# Nanobody substitutions against the phosphocarrier protein HPr

The target is the phosphocarrier protein HPr from Eubacteriales.

Target sequence: MKQFEFALQNEHGLHARPAGLFIQTCNKFQSAVSLYKADQKYNGKSMLGILKMAASKGDVIRVEVEGTDESDAIAEIKVLIHSNFGE

Starting nanobody (numbered sequentially along the chain): QVQLVESGGGLVQAGGSLKVSCAASGRTSSIYTMAWFRQAPGKEREFVSGIWRPLTARYADSVKGRFTISRDNTKNTVSLQMDSLKPEDTAVYYCAASQGIVDSISDPDTYNYWGQGTQVTVSS

Co-folded model of the target and the binder:
């Protein structure tokens, strides 16, 4: 299992477009992806899960990745987040 | 490359205040996370405070409520305002920076760049 934290920079939060890109990236991998905000767990491969998180600019989110391809998954997820979800 | 230079350290009486600053130069547009660590004689380096871009901060429990980290992205500086100082805050304070997303903001091993440190001494 691998994990990291980031602070969301997107002005309008993790809405449908950045959430969709995140899911598209995660679905390339067999690893499970979990998101944590304020000690609550959300499924990183679920649009409903990500939107329920209601992440806003400045929120700290912890990402957990677990599976046989977790190293490749976490690397690609970090690239997406560093690019501010393409925004 | 990135260079970090700390300033503002010194001697202060217990209960007093001090501000330390860290100036980054070089390829600073790539800096994602900055942090302050400290090391007292005979102890391991410990996390004090860190700040993600743009301005989200985290603090060690031992300094929460007394220390305030701030970041000026236009001047590529990070500062640590230290209030209600105690003798146990005596340490060399180090500025650290990472170009990428760190696994944990409090883990010194994930930071790529370090300053030389500035001494803070709090007398009783």
């Amino acid at each position: 299992m691998k994990q990291f934290e980031f602070a969301l920079q997107n002005e309008h939060g993790l809405h449908a477009r950045p959430a969709g890109l995140f899911i598209q990236t995660c679905n390339k991998f067999q690893s499970a992806v979990s998101l944590y905000k304020a000690d609550q767990k959300y499924n990183g491969k679920s649009m409903l899960g990500i939107l329920k998180m209601a992440a806003s600019k400045g929120d700290v989110i912890r990402v957990e990745v677990e599976g046989t391809d977790e190293s490749d998954a976490i690397a690609e997820i970090k690239v997406l987040i560093h690019s501010n979800f393409g925004e | 490359q990135v260079q970090l230079v700390e300033s503002g350290g010194g001697l202060v009486q217990a209960g007093g205040s001090l501000k330390v600053s860290c100036a980054a130069s070089g390829r600073t547009s790539s800096i994602y996370t900055m942090a302050w660590f400290r090391q007292a004689p005979g102890k391991e380096r410990e996390f004090v405070s860190g700040i993600w871009r743009p301005l989200t901060a985290r603090y060690a429990d031992s300094v929460k409520g007394r220390f305030t980290i701030s970041r000026d992205n236009t001047k590529n500086t990070v500062s640590l305002q230290m209030d209600s100082l105690k003798p146990e805050d005596t340490a060399v304070y180090y500025c650290a920076a990472s170009q990428g997303i760190v696994d944990s903001i409090s883990d010194p091993d994930t930071y790529n760049y370090w300053g030389q440190g500035t001494q803070v001494t709090v007398s009783s």

Every structure and outcome here is a computed prediction of the interface, with no lab measurement behind it.

## Round 1: R58→L

R58, in the binder's CDR2, formed a salt bridge with target E5. The binder bearing R58→L was predicted to underperform the starting design, which remained the reference. The model could not place it reliably on HPr, probably because leucine offered no charge to pair with the glutamate.

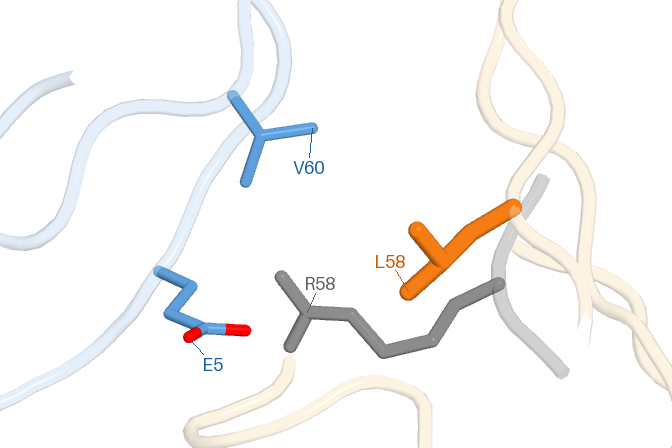
R58→L near target E5 and V60, with the old side chain in gray, the new one in orange and target residues in blue. These views use one predicted model apiece and draw its polar contacts as dashes; a bond that most other predictions lack is treated as absent in the text.

## Round 2: I101→K

I101 in CDR3 nestled against target F4, K78, I81 and H82. Binding was modelled for I101→K, which hurt it. No trustworthy arrangement emerged. Lysine would bring a positive charge into a largely nonpolar patch that already had a lysine beside it, a likely mismatch.

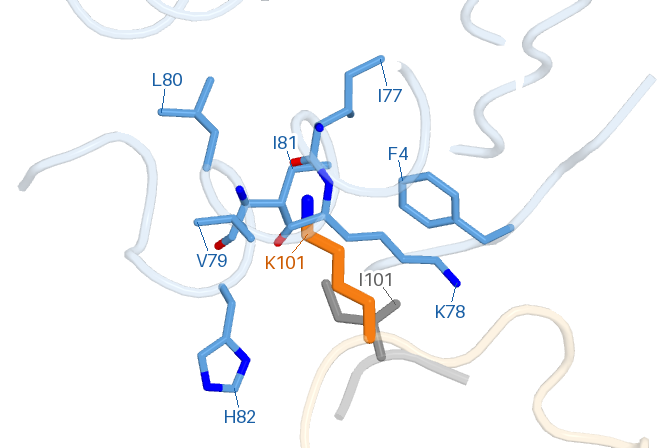
I101→K, laid onto the earlier design's pose, with target F4 and I77 through H82.

## Round 3: T56→G

T56 in CDR2 touched target A7 and hydrogen-bonded to the backbone of target G58. With T56→G, the binder appeared in the prediction to bind less tightly. Its placement became uncertain. Glycine has no side chain for packing or hydrogen bonding, and it may also have loosened the loop.

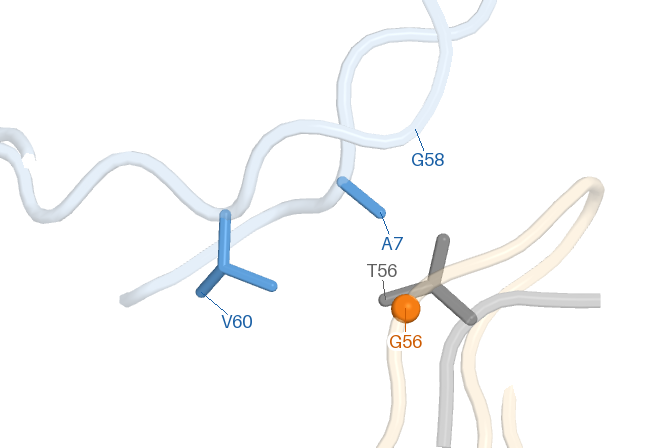
T56→G with target A7, G58 and V60.

## Round 4: P54→F

P54, also in CDR2, rested against target Q9. The P54→F variant was predicted to bind more weakly than the reference, and the model found no convincing complex. Proline is compact and restrains the backbone, so phenylalanine may have been too bulky, allowed too much movement, or both.

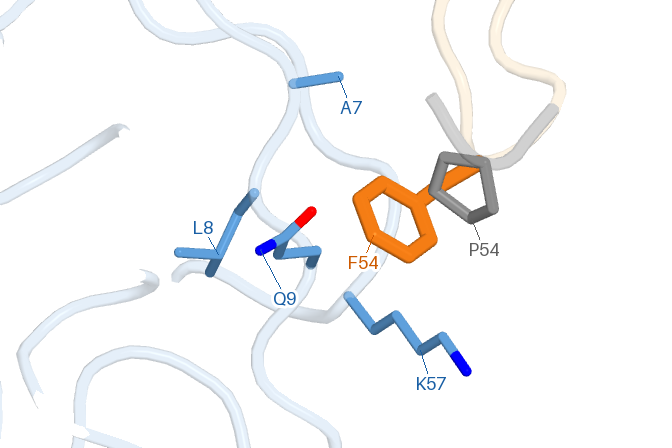
P54→F with target A7, L8, Q9 and K57.

## Round 5: W52→F

The ring of W52 in CDR2 lay over A7 and V60 on the target's strands. Computational evaluation placed W52→F below the reference, without a dependable binding geometry. Aromatic character alone did not seem sufficient. These small target side chains may need the broader indole ring to cover them.

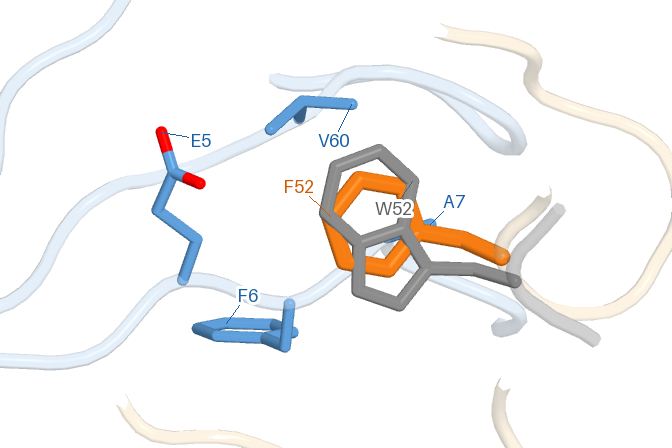
W52→F with target E5, F6, A7 and V60.

## Round 6: Y32→N

Y32 in CDR1 hydrogen-bonded to target Q9 and leaned on target H82. In silico, Y32→N left affinity about the same, and it was not adopted.

N32 only grazed Q9, while binder D103 gained a backbone-to-backbone hydrogen bond with target E5. Either that bond made up for the loss or the tyrosine had contributed little.

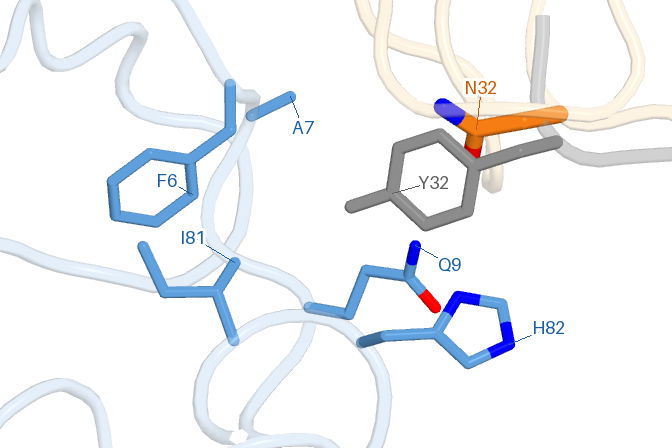
Y32→N with target F6, A7, Q9, I81 and H82.

## Round 7: I101→D

This substitution put an acid in place of the CDR3 isoleucine that contacted target F4, K78, I81 and H82. The binder bearing I101→D underperformed the reference in the prediction and could not be positioned with confidence. With both charges now disfavored, the likely problem was burying a charged group here, even with K78 nearby as a possible partner.

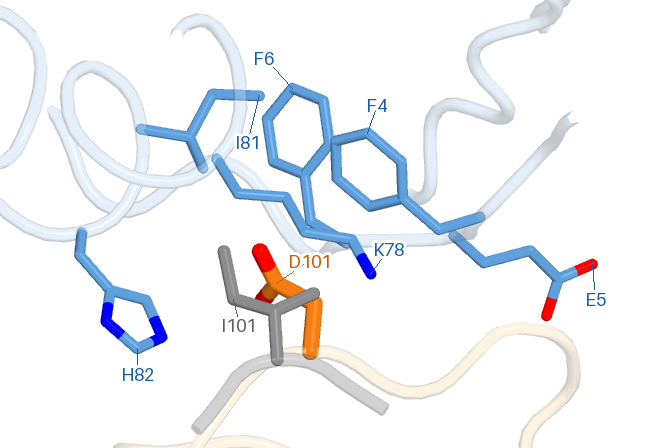
I101→D with target F4, E5, F6, K78, I81 and H82.

## Round 8: D103→W

D103 in CDR3 made a salt bridge with K78 on the target's helix. Binding was computed for D103→W, which weakened it. The model settled on no clear orientation. Tryptophan removed the charge pair and added considerable bulk, and either could have been responsible.

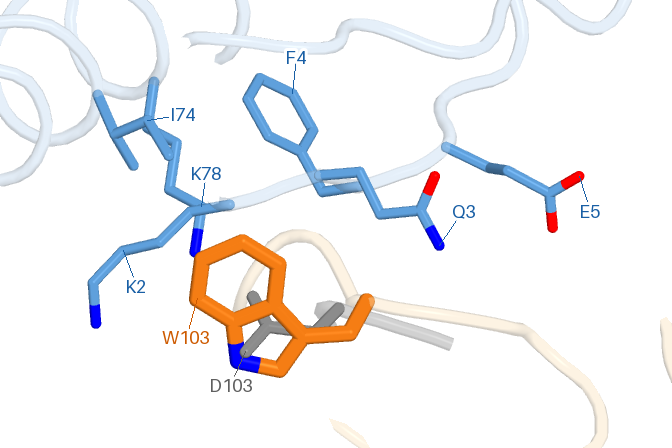
D103→W with target K2, Q3, F4, E5, I74 and K78.

## Round 9: Y32→D + N112→G

Y32 in CDR1 contacted target Q9 and H82, whereas N112 in CDR3 had no consistent target contact. With Y32→D + N112→G, the binder was predicted to bind more tightly, and it became the reference.

D32 merely brushed Q9, and G112 made no lasting contact. Target A7 now touched binder P54 instead of T56, suggesting a small shift of CDR2. The contacts did not clearly explain the gain, and neither substitution was tried alone, so neither could take the credit.

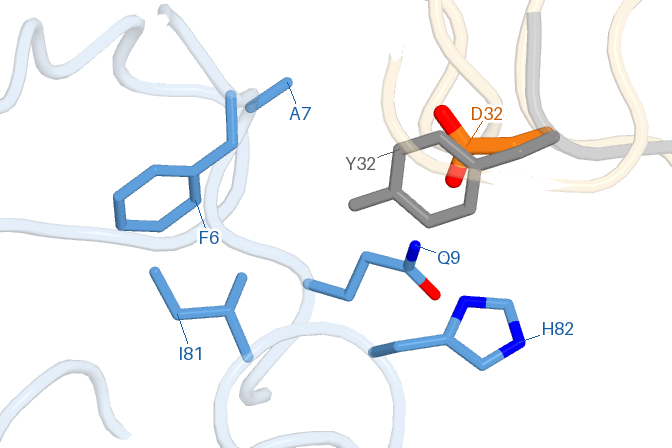
Y32→D with target F6, A7, Q9, I81 and H82.

## Round 10: L55→G

L55 sat in CDR2 between P54 and T56, with no regular contact with HPr. The L55→G variant was predicted to bind more strongly than the reference and replaced it.

G55 made no steady contact either, but other binder residues gained some. D32 now pressed against target H82 and hydrogen-bonded to it, and R53 bonded to the H82 backbone. Glycine tolerates backbone angles that leucine resists, so it may have let the loop sit better.

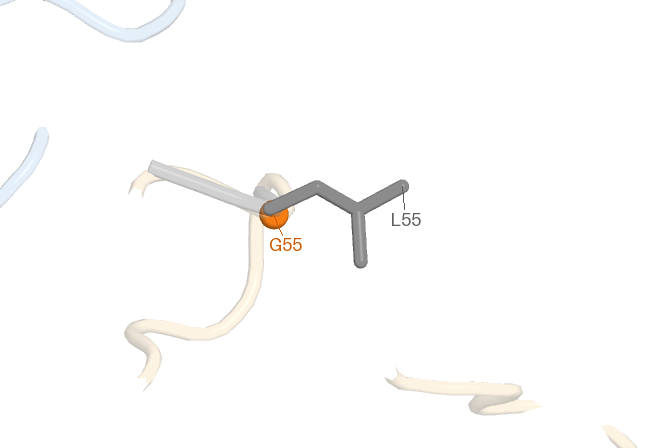
L55→G, with no target residue close enough to be drawn.

## Round 11: I101→V

In the reference, I101 of CDR3 now touched target F4, F6, K78 and H82. The calculation placed I101→V above the reference, and it was carried forward.

V101 kept F4, K78 and H82 and exchanged F6 for I81. Unlike lysine and aspartate, valine preserved the branched, nonpolar character. Being one carbon smaller than isoleucine, it probably fitted more comfortably between the target's strand and helix.

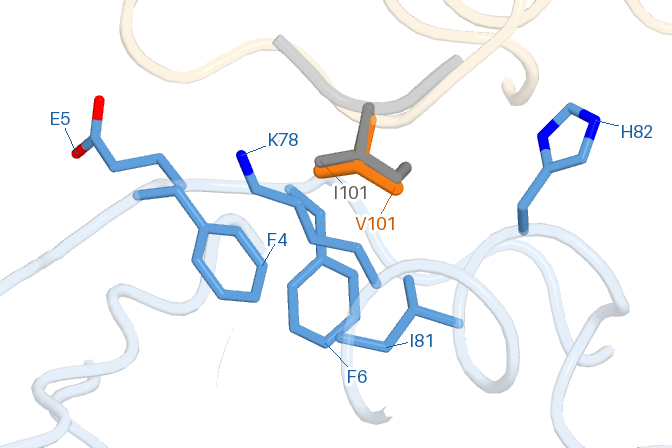
I101→V with target F4, E5, F6, K78, I81 and H82.

## Round 12: D32→Q

D32 in CDR1 lay against target H82 and hydrogen-bonded to it. In silico, D32→Q lowered affinity sharply, so aspartate stayed.

Q32 still touched H82, but its hydrogen bond went to target Q9. Binder R53 lost its bonds to target N84 and the H82 backbone, and binder V101 lost contact with target K78. Tyrosine and asparagine had performed alike earlier, so size alone was an unlikely explanation. In this later background, a short acid seemed to support the network around H82.

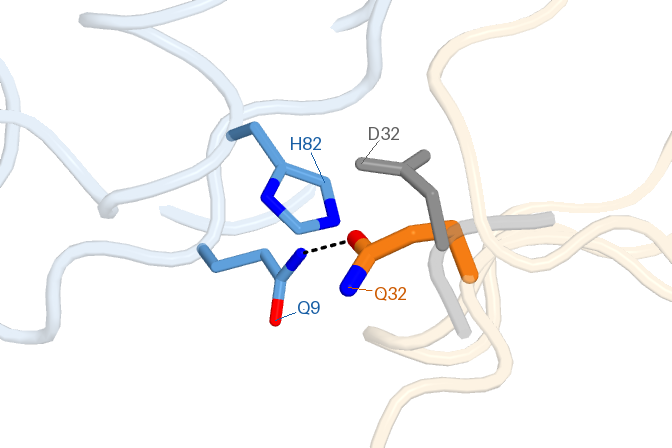
D32→Q with target Q9 and H82.

## Round 13: P54→I

By this point, P54 in CDR2 fitted against target A7, Q9, K57 and G58. The binder bearing P54→I was predicted to fall far short of the reference.

I54 reached only Q9 and K57. Binder D32 also came away from target H82, and binder R53 lost its hydrogen bond to target Q9. Together with the phenylalanine result, this suggested that proline's shape and rigidity mattered more than hydrophobic bulk.

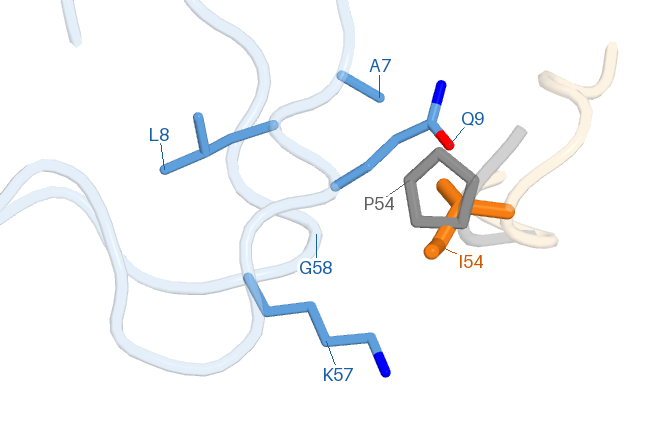
P54→I with target A7, L8, Q9, K57 and G58.

## Round 14: I31→D

I31 in CDR1 made only glancing contact with target H82. Binding was modelled for I31→D, which hurt it badly and left no credible placement. So light a contact did not explain so large a loss. The isoleucine may have supported the loop's shape, or a second acid beside binder D32 may have been unfavorable.

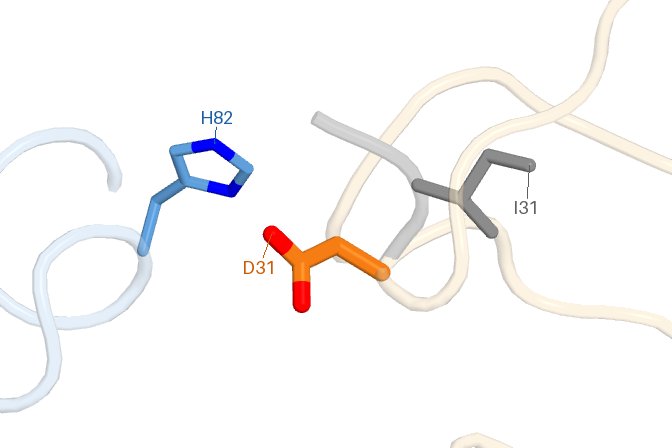
I31→D with target H82.

## Round 15: V102→P

V102, between V101 and D103 in CDR3, skimmed target F4 and E5. With V102→P, the binder was expected to bind more tightly, and this variant became the reference.

P102 remained peripheral, lightly touching F4, E5 and now K78. Over in CDR1, the backbone of S29 gained a hydrogen bond to target H82. Proline may have steadied CDR3 in a shape that presented both of its neighbors well.

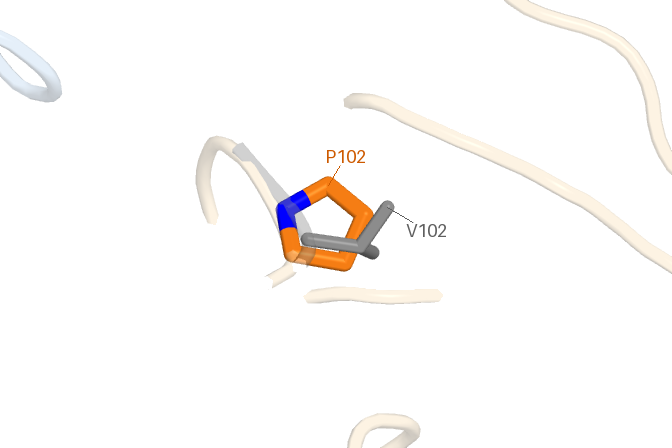
V102→P, with no target residue close enough to be drawn.

## Round 16: I31→F

I31 in CDR1 still lay at the very edge of target H82. The I31→F variant was predicted to bind much more weakly than the reference.

F31 made no persistent target contact. The binder also lost the S29 backbone bond to target H82, the packing of D32 against H82, and the R53 bond to the backbone of target I81. Since both an acid and an aromatic fared poorly here, isoleucine probably helped hold CDR1 in position.

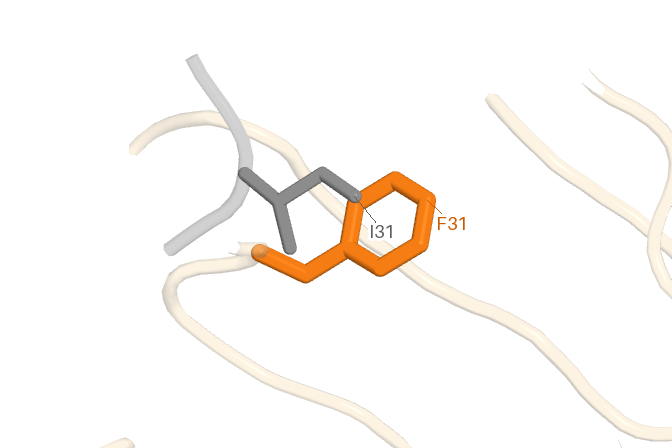
I31→F, with no target residue close enough to be drawn.

## Round 17: R53→N

R53 in CDR2 lay along target Q9 and H82, hydrogen-bonding to Q9 and to the backbones of target I81 and H82. Modelling placed R53→N far below the reference.

N53 kept only a faint contact with Q9. Binder P54 lost target K57 and G58, although binder T56 regained target A7. Asparagine was probably too short to replace arginine, whose long side chain can donate hydrogen bonds in several directions.

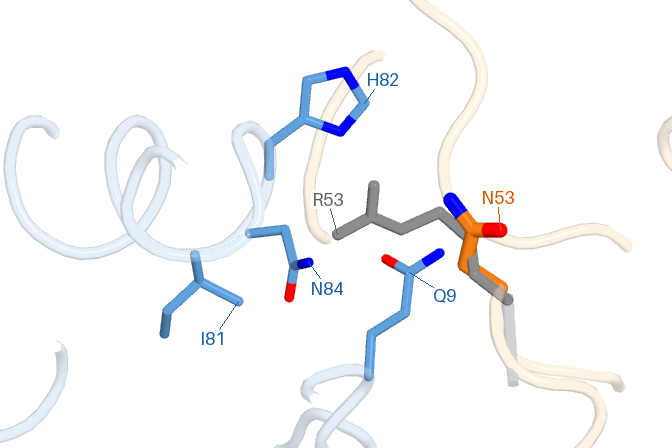
R53→N with target Q9, I81, H82 and N84.

## The final design

The best design came from round 15 and carried Y32→D + L55→G + I101→V + V102→P + N112→G. It was predicted to bind far better than the starting nanobody, and its interface was modelled with confidence.

Final sequence: QVQLVESGGGLVQAGGSLKVSCAASGRTSSIDTMAWFRQAPGKEREFVSGIWRPGTARYADSVKGRFTISRDNTKNTVSLQMDSLKPEDTAVYYCAASQGVPDSISDPDTYGYWGQGTQVTVSS

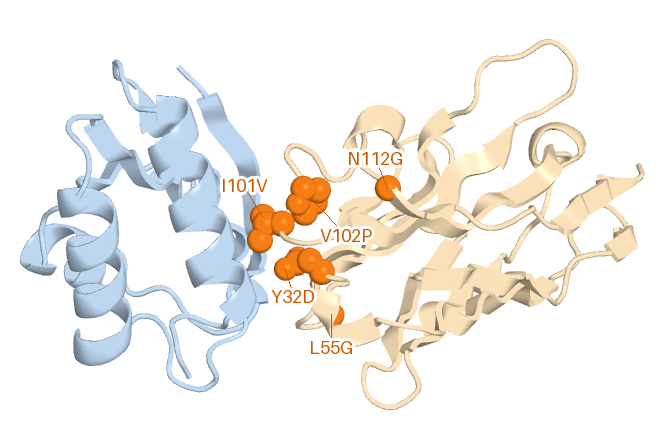
The whole final complex, with the target in pale blue, the binder in pale orange and the side chains that differ from the start as orange spheres.

## What the predictions favor against HPr

Along the target's strands, the predictions favor a broad aromatic, binder W52, over target F6, A7 and V60. Beside it, they favor compact P54 against target A7, Q9, K57 and G58, and T56 bonding to the G58 backbone. The patch formed by target F4, K78, I81 and H82 suits a small, branched, nonpolar residue at binder position 101, with valine the best of those tried.

Complementary charges are favored too: binder R58 for target E5, and binder D103 for target K78. Target H82 is a polar hub, engaged by the binder's short, acidic D32, its S29 backbone and its long R53, which also reaches target Q9 and I81.

Residues with little direct contact matter as well, probably through loop shape. The predictions favor I31, G55 and P102 in the binder, while the contribution of G112 is unresolved. They disfavor charge at binder position 101, bulk at 54, glutamine at 32, an acid or aromatic at 31, smaller side chains at 52, 53 or 56, and the loss of either salt bridge.